Client: The target is a CoA-binding domain-containing protein from Bacteroidota, possibly just one domain of it.

Its sequence is: MSKKTLVIGASTNPTRYSNMATHKLLEHKHEVELLGKQSGEVAGHTIKQSTEELSADFHTVTLYINSERQIEYFDYLVALHPQRVIFNPGTENPSLKLLLEKNGIQTLEACTLVLLATGQF

The starting design is a 71-residue minibinder: SAQEQLEELKREFNRMFLQRFKEFEREFYEDHPGASYDEMFESAEFHQFLADFFAMFDEAFRKGKAFVRSQ

Co-folded model of the target and the binder:
């Protein structure tokens, strides 16, 4: 079953963690949309540079930006109200985690690649 | 049951990844104290860490699936 996923921190660089995750998500038949600071494409999906360019609904958001860069997305994520937000290694943010959970959004500290590889995504 | 053991193995891999990543991060920054997170994630060292972890995962997961099938 597809879990429509927003990748925040998308990159065209194939050595980047978020790029690997995007490819793996698509390999597992999940719909994806990509948000990042630089333009480009990953596997035919355009990297959007503002949240206004994104769909209004996602099952999952997976974070590949550090806690400082997450600040501008706090209100957006609460309003988006995905079923869950994944904090990949290096992106942990106790303040955002608490905010999301208070608003009924599940949070998970995990490696998205491991979740996909194990069938836990 | 064998199926329950396989599911527990899957959950253990996520915990092991997080633990091993923290160890990798500590060692990496001992050798590269001024590196940014971007530089660390792009490094040959990080890519080797991933390769090693997933080779271990593939071996353990394959053995776990074989065990479940044998039950």
């Amino acid at each position: 079953m597809s879990k429509k996923t927003l990748v925040i921190g998308a990159s065209t660089n194939p050595t980047r963690y978020s790029n690997m995750a995007t490819h793996k998500l698509l390999e597992h038949k999940h719909e994806v949309e990509l948000l990042g600071k630089q333009s480009g494409e990953v596997a035919g999906h355009t990297i959007k540079q503002s949240t206004e360019e994104l769909s209004a609904d996602f099952h999952t958001v997976t974070l590949y930006i550090n806690s400082e860069r997450q600040i501008e997305y706090f209100d957006y994520l609460v309003a988006l109200h995905p079923q869950r937000v994944i904090f990949n290694p290096g992106t942990e943010n106790p303040s955002l985690k608490l905010l999301l959970e208070k608003n009924g959004i599940q949070t998970l500290e995990a490696c998205t690649l491991v979740l996909l590889a194990t069938g836990q995504f | 049951s064998a199926q329950e053991q396989l599911e527990e193995l899957k959950r253990e891999f996520n915990r092991m990844f997080l633990q091993r990543f923290k160890e990798f991060e500590r060692e990496f920054y001992e050798d590269h104290p001024g590196a940014s997170y971007d530089e660390m994630f792009e490094s040959a060292e990080f890519h080797q860490f991933l390769a090693d972890f997933f080779a271990m995962f593939d071996e353990a997961f394959r053995k776990g699936k074989a065990f479940v099938r044998s039950q």

What is the site like?

Consultant: It spans several target loops, around R16, Y64 and P89, and helical surfaces that include Y17, M20, V114 and T118. Every structure and outcome here comes from prediction, with no binding measured.

Binder helix 1 lays F17 and F21 against target P89, while its K10 and N14 hydrogen-bond to the target backbone. On helix 2, D38 and E42 form salt bridges with target R16, and F41 meets target Y17. Helix 3 runs from target T15 across to T118.

Client: The first candidate combines F21P in helix 1 with Y37H in helix 2. How does it fare?

Consultant: It ranks far lower than the start, which remains the incumbent. Originally, binder F21 rests on target P89 and binder Y37 grazes target G90, but the candidate has no reliable predicted placement. Proline probably disturbs the helix as well as removing a ring, though either substitution could be responsible.

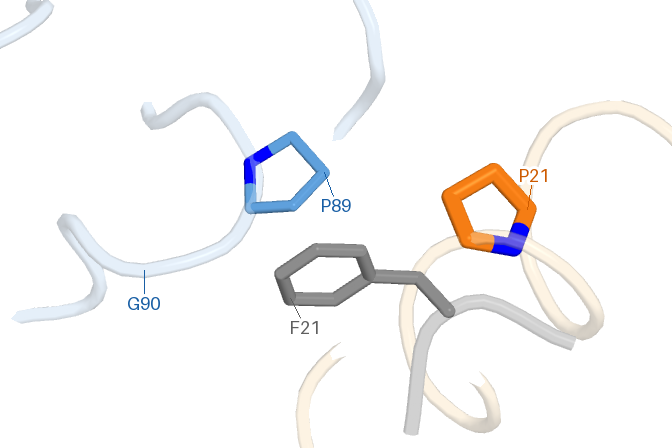
F21P is overlaid on the earlier pose, with the old side chain gray, the new one orange, and target P89 and G90 blue. Throughout, dashed lines are the polar contacts of just the one model drawn; some don't hold up in repeat predictions, and the text doesn't count them.

Client: What about H47L, in helix 3?

Consultant: That outperforms the start in silico by a wide margin and becomes the incumbent. Histidine touches target T15 and hydrogen-bonds to its backbone; leucine keeps the contact without the bond. Elsewhere, binder L18 reaches target P89, binder F21 reaches target G90, and binder Y37 hydrogen-bonds to the backbone of target Y64. Replacing the rigid ring may let the whole binder settle better.

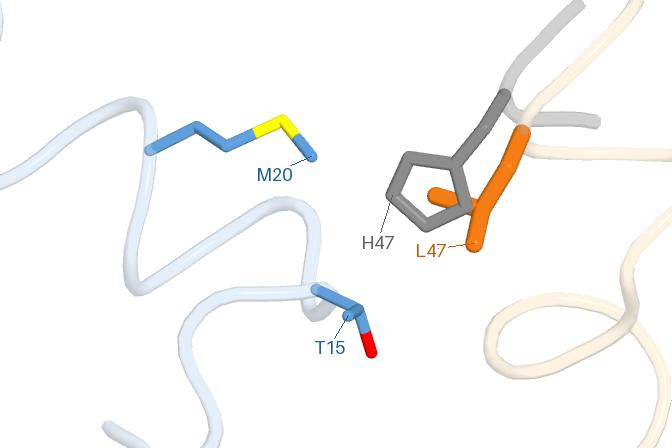
H47L is shown with target T15 and M20.

Client: With L47 in place, what does L18F do in helix 1?

Consultant: The ranking is essentially unchanged, so L18 stays. Leucine contacts target P89, whereas phenylalanine also spreads over target N88, E92, E109 and A110, and binder F61 gains contact with target T118. Touching more surface does not necessarily improve a design.

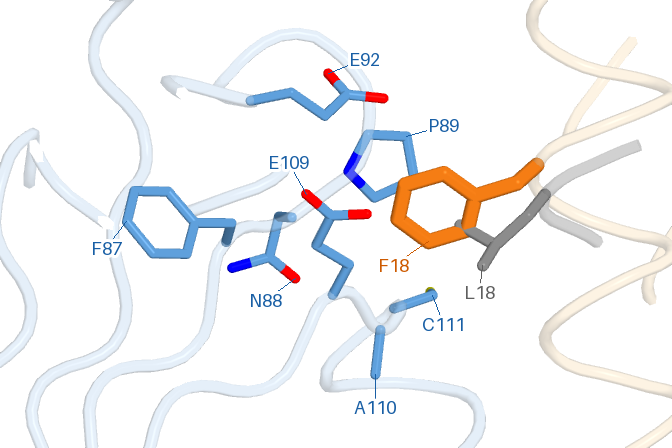
L18F appears among target N88, P89, E92, E109 and A110.

Client: And F61L, in helix 3?

Consultant: It ranks higher and is carried forward. Phenylalanine only brushes target A117 and T118, and leucine has no persistent contact with the target, so the contacts do not explain the gain.

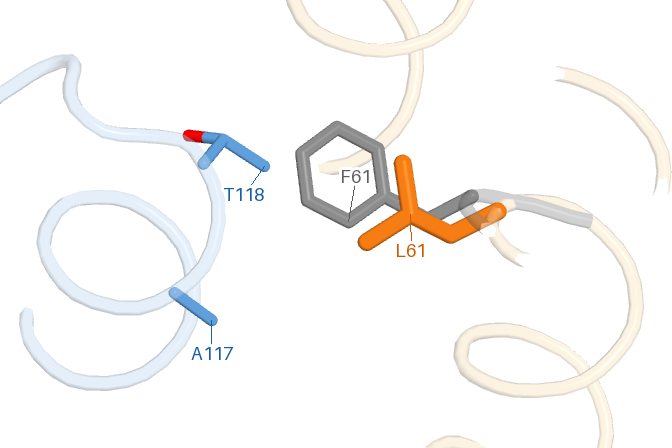
F61L is drawn with target A117 and T118.

Client: How does L18H compare with that incumbent?

Consultant: It underperforms in silico, and leucine stays. Histidine trades the contact with target P89 for a hydrogen bond to target E92. Nonpolar contact with the proline ring seems worth more, perhaps because polar groups must give up water to bond with each other.

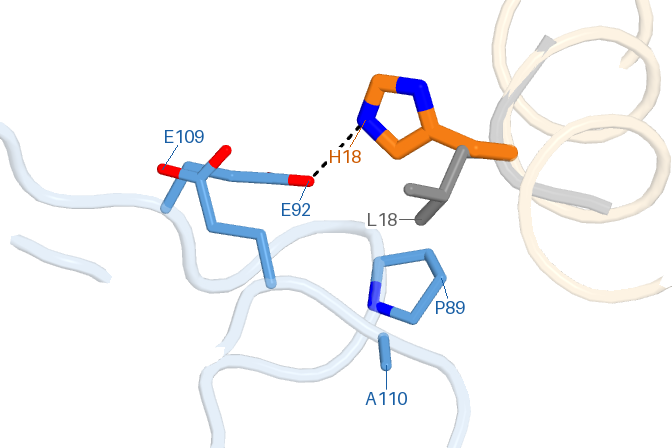
L18H is shown with target P89, E92, E109 and A110.

Client: Suppose F13L in helix 1 comes together with Y37F in helix 2.

Consultant: The pair ranks higher, and both substitutions are kept. Binder F13 skims target V114 and T118, while L13 skims only V114. Binder F37 loses the tyrosine's hydrogen bond but still lies against target Y64, I65, N66 and T91, suggesting that the hydroxyl is dispensable. Meanwhile, binder N14 leaves target A110 and the C111 backbone and hydrogen-bonds to target Q120. Neither substitution can be credited alone.

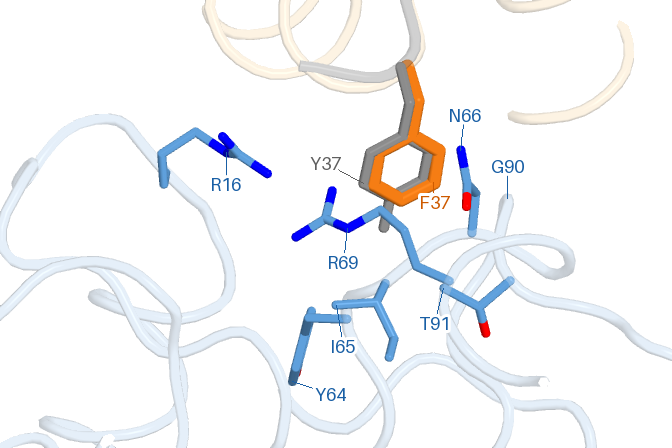
Y37F appears with target Y64, I65, N66 and T91.

Client: What happens with N14L, in helix 1?

Consultant: This candidate outperforms the incumbent in silico and replaces it. Asparagine touches target V114 and bonds to Q120; leucine gives up that bond and nestles against target A110, V114 and L115. The backbone of binder K10 also regains a hydrogen bond to target Q120. The patch is nonpolar, which probably suits leucine better than an amide.

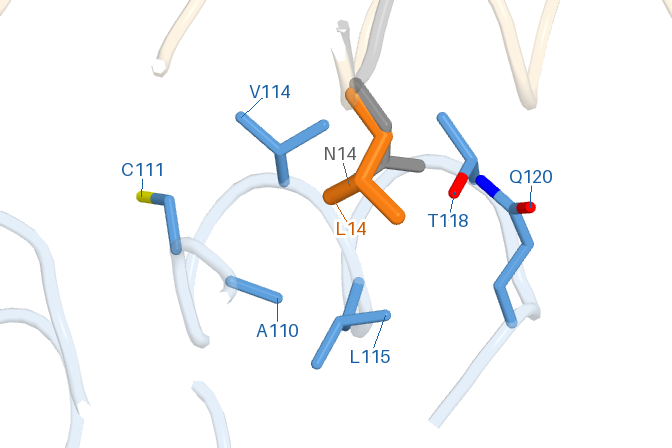
N14L is drawn with target A110, V114, L115 and Q120.

Client: Staying in helix 1, how do L13I and F17N do together?

Consultant: They rank far lower, and neither is kept. No dependable complex is predicted. In the incumbent, binder L13 hardly reaches target V114, while binder F17 covers target P89, C111 and V114. Putting a small polar group on that hydrophobic surface is the likelier cause, although the pair does not isolate it.

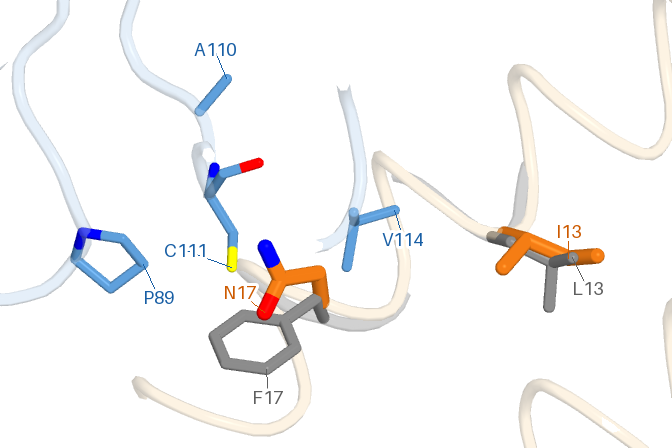
F17N and L13I are laid onto the earlier pose beside target P89, A110, C111 and V114.

Client: What does F46Y do in helix 3?

Consultant: It ranks lower, so F46 remains. Phenylalanine sits against target Y17, and tyrosine makes only glancing contact there. The added hydroxyl may be awkward to accommodate, shifting the ring.

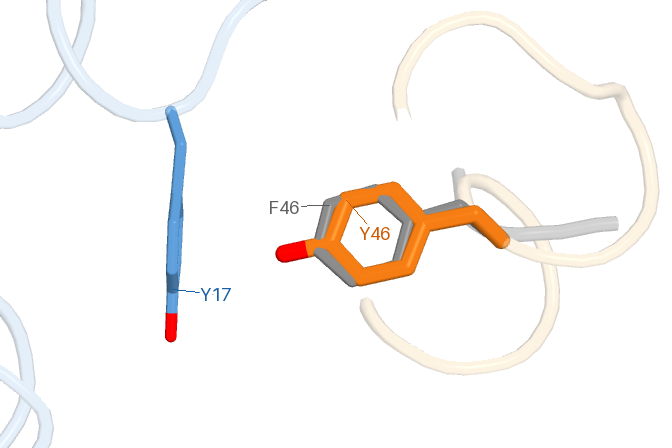
F46Y is shown with target Y17.

Client: And F37L, in helix 2?

Consultant: That underperforms heavily in silico and is dropped. Phenylalanine spans target Y64, I65, N66 and T91, but leucine reaches only N66 and G90. Binder F41 also loses contact with target R16. Being hydrophobic is apparently insufficient here without the breadth of a ring.

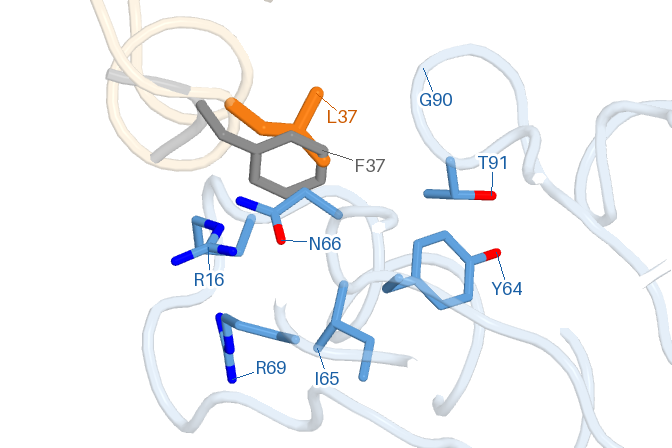
F37L appears with target Y64, I65, N66, G90 and T91.

Client: How about F41D in helix 2, combined with F46Y?

Consultant: The combination ranks far lower, leaving the incumbent in place. Binder F41 lies against target R16 and Y17; aspartate forms a salt bridge with R16 but loses Y17. Binder Y46 does contact target Y17 here, while binder F37 gains target G90 and binder L47 loses target T15. The salt bridge seems a poor exchange for the ring, but F46Y carries its own penalty and may share the blame.

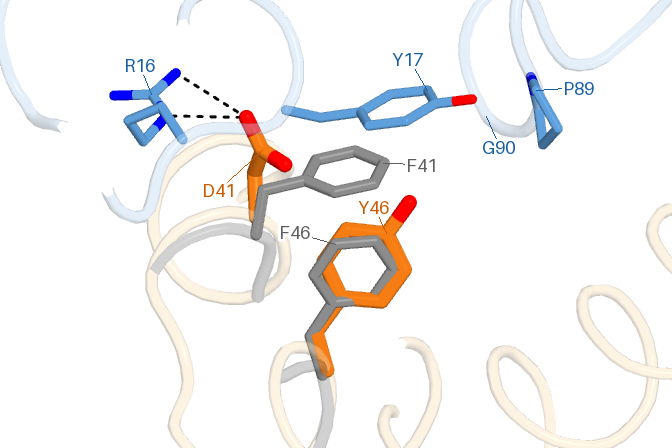
F41D and F46Y are drawn with target R16, Y17, P89 and G90.

Client: What does F41V do on its own?

Consultant: It also ranks far lower and is set aside. The candidate has no trustworthy placement, so its contacts are unknown. Valine is plausibly too short to cover target R16 and Y17 as phenylalanine does, and its branching near the backbone is less suited to a helix.

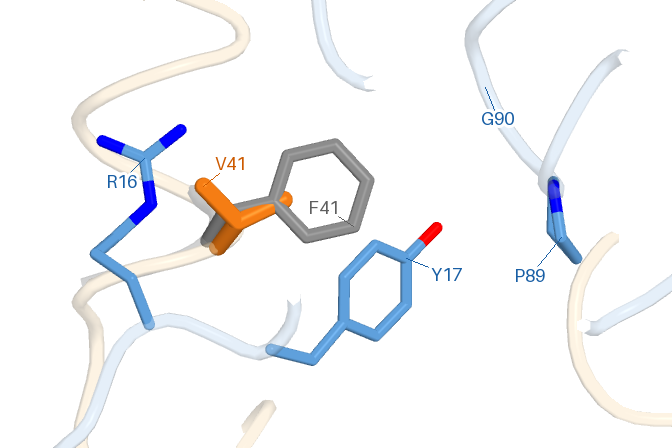
F41V is overlaid on the earlier pose near target R16 and Y17.

Client: Back at binder position 37, what about F37E?

Consultant: In silico it underperforms by a large margin, so F37 stays. No convincing arrangement emerges. Glutamate would put a charge where the ring meets target Y64, I65, N66 and T91, and partly burying that charge is probably costly.

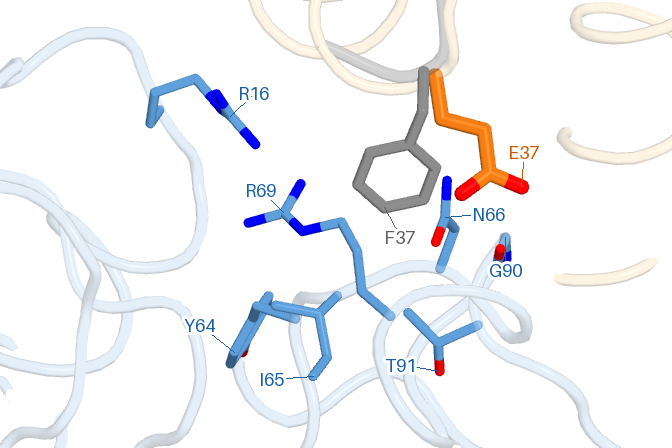
F37E is laid onto the earlier pose with target Y64, I65, N66, R69 and T91.

Client: And F37V?

Consultant: Valine ranks far lower too and is not adopted. Of the ring's target partners, it retains only N66. Binder F41 shifts from target R16 toward G90 and T91, binder D38 loses its salt bridge to target R16, and binder L18 loses target A110. Shrinking this side chain appears to unsettle the wider interface.

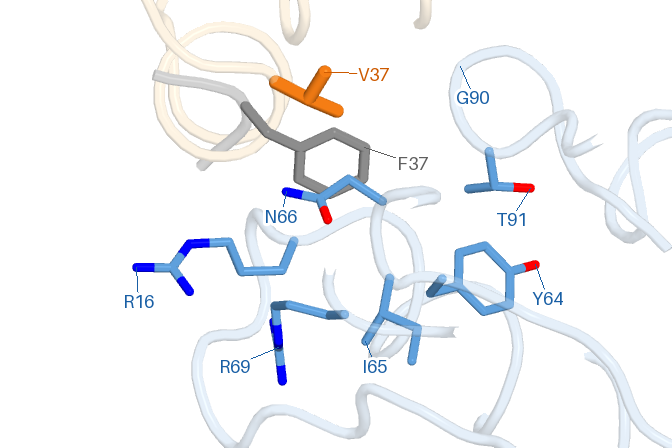
F37V is shown with target R16, Y64, N66, G90 and T91.

Client: How does F21D fare, in helix 1?

Consultant: It underperforms severely in silico and is discarded. The incumbent's ring covers target P89 and G90, whereas the candidate cannot be placed with confidence. Those loop residues offer no positive charge to aspartate, so they probably favor a nonpolar cover.

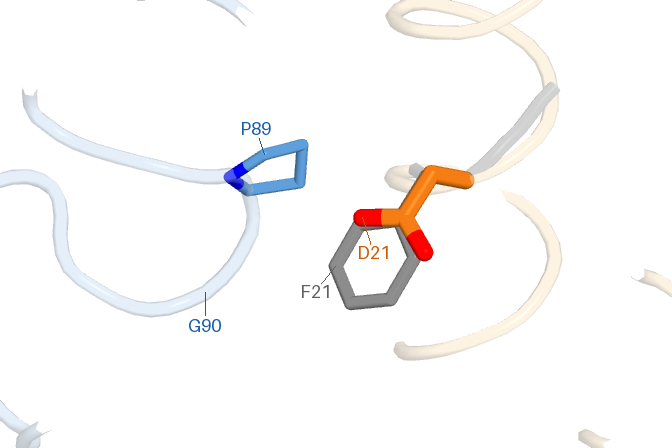
F21D is overlaid on the earlier pose beside target P89 and G90.

Client: What about L18M in helix 1 with F46I in helix 3?

Consultant: They rank about level with the incumbent, which stays. Methionine keeps leucine's contacts with target P89 and A110 and adds E109. Isoleucine keeps contact with target Y17 and adds a hydrogen bond to it through the binder backbone, while binder F21 loses target G90. Both positions seem to accept other nonpolar side chains, though opposing effects could be cancelling.

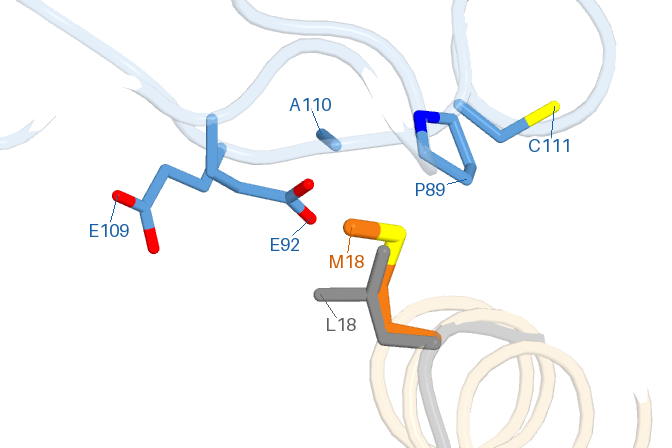
L18M appears with target P89, E109 and A110.

Client: What is the result for F41R, in helix 2?

Consultant: It ranks far lower, and F41 is retained. The prediction gives no reliable complex. Arginine replaces the ring that lies against target R16 and Y17, and its positive charge may also repel R16.

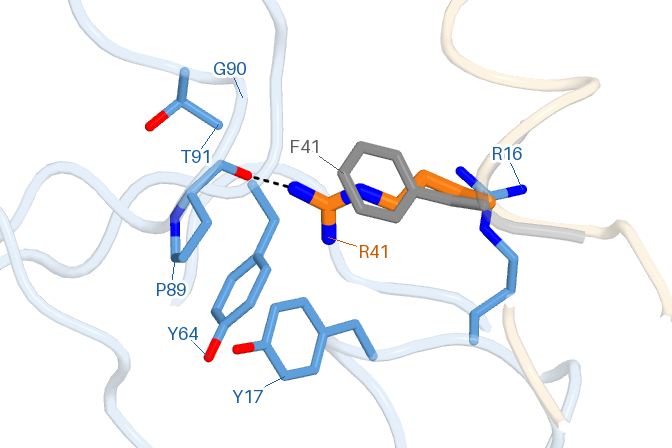
F41R is laid onto the earlier pose near target R16, Y17 and Y64.

Client: And L47R with F53M, both in helix 3?

Consultant: The ranking holds about steady, and neither is carried forward. Arginine touches target T15 as leucine does, perhaps through its aliphatic stem. Methionine loses the hold of binder F53 on target V114, binder F57 moves from target A117 and T118 to V114, and binder K10 gains packing against target Q120. That rearrangement may compensate for the loss.

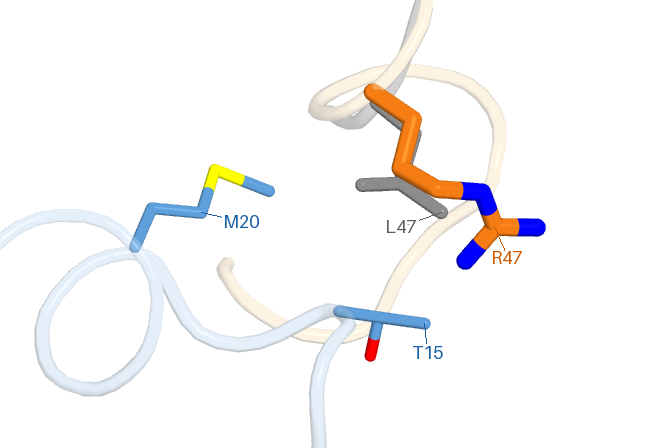
L47R is drawn with target T15 and M20.

Client: What does E25L do, in helix 1?

Consultant: It greatly underperforms in silico, so E25 stays. Glutamate only grazes target G90, yet the leucine variant has no dependable placement. The contacts do not account for so large a drop.

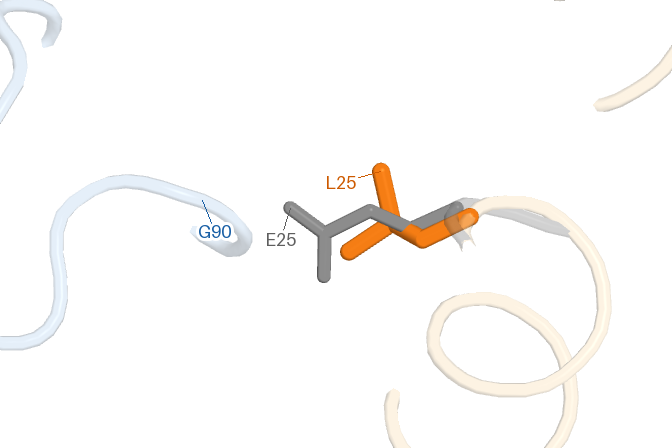
E25L is overlaid on the earlier pose beside target G90.

Client: Which design comes out best overall?

Consultant: The one carrying F13L, N14L, Y37F, H47L and F61L. It ranks far higher than the start, and its interface is predicted with confidence.

Its sequence is: SAQEQLEELKRELLRMFLQRFKEFEREFYEDHPGASFDEMFESAEFLQFLADFFAMFDEALRKGKAFVRSQ

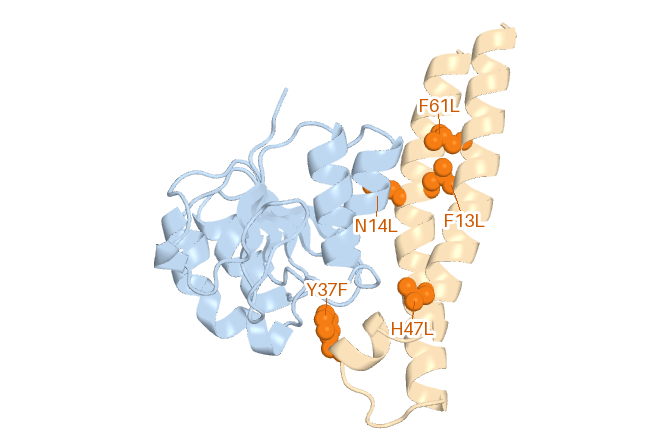
The final complex shows the target in pale blue and the binder in pale orange, with side chains that differ from the start as orange spheres.

Client: So what does this target want from a binder?

Consultant: The predictions favor aromatic rings against the target's loops. The clearest cases are binder F37, on target Y64, I65, N66 and T91, and binder F41, on target R16 and Y17, where smaller or charged replacements rank far lower. Binder F21 on target P89 and G90 also matters, as binder F17 probably does, though its evidence comes from a paired substitution.

Around those rings, the predictions favor nonpolar side chains: leucine at binder position 14 for target A110, V114 and L115, a hydrophobic residue at 18 for target P89, and phenylalanine or possibly isoleucine at 46 for target Y17. At binder position 47, leucine is much preferred to histidine, and arginine appears tolerated alongside F53M. Binder D38 and E42 form salt bridges with target R16, and binder L50 and F54 cover target M20, L113 and V114, but no candidate tests those positions.

The predictions argue against shrinking or charging the central rings, placing histidine at 18 or tyrosine at 46, and swapping E25 for leucine despite its slight contact. On this surface, they generally favor a well-fitted nonpolar side chain over an extra hydrogen bond or salt bridge.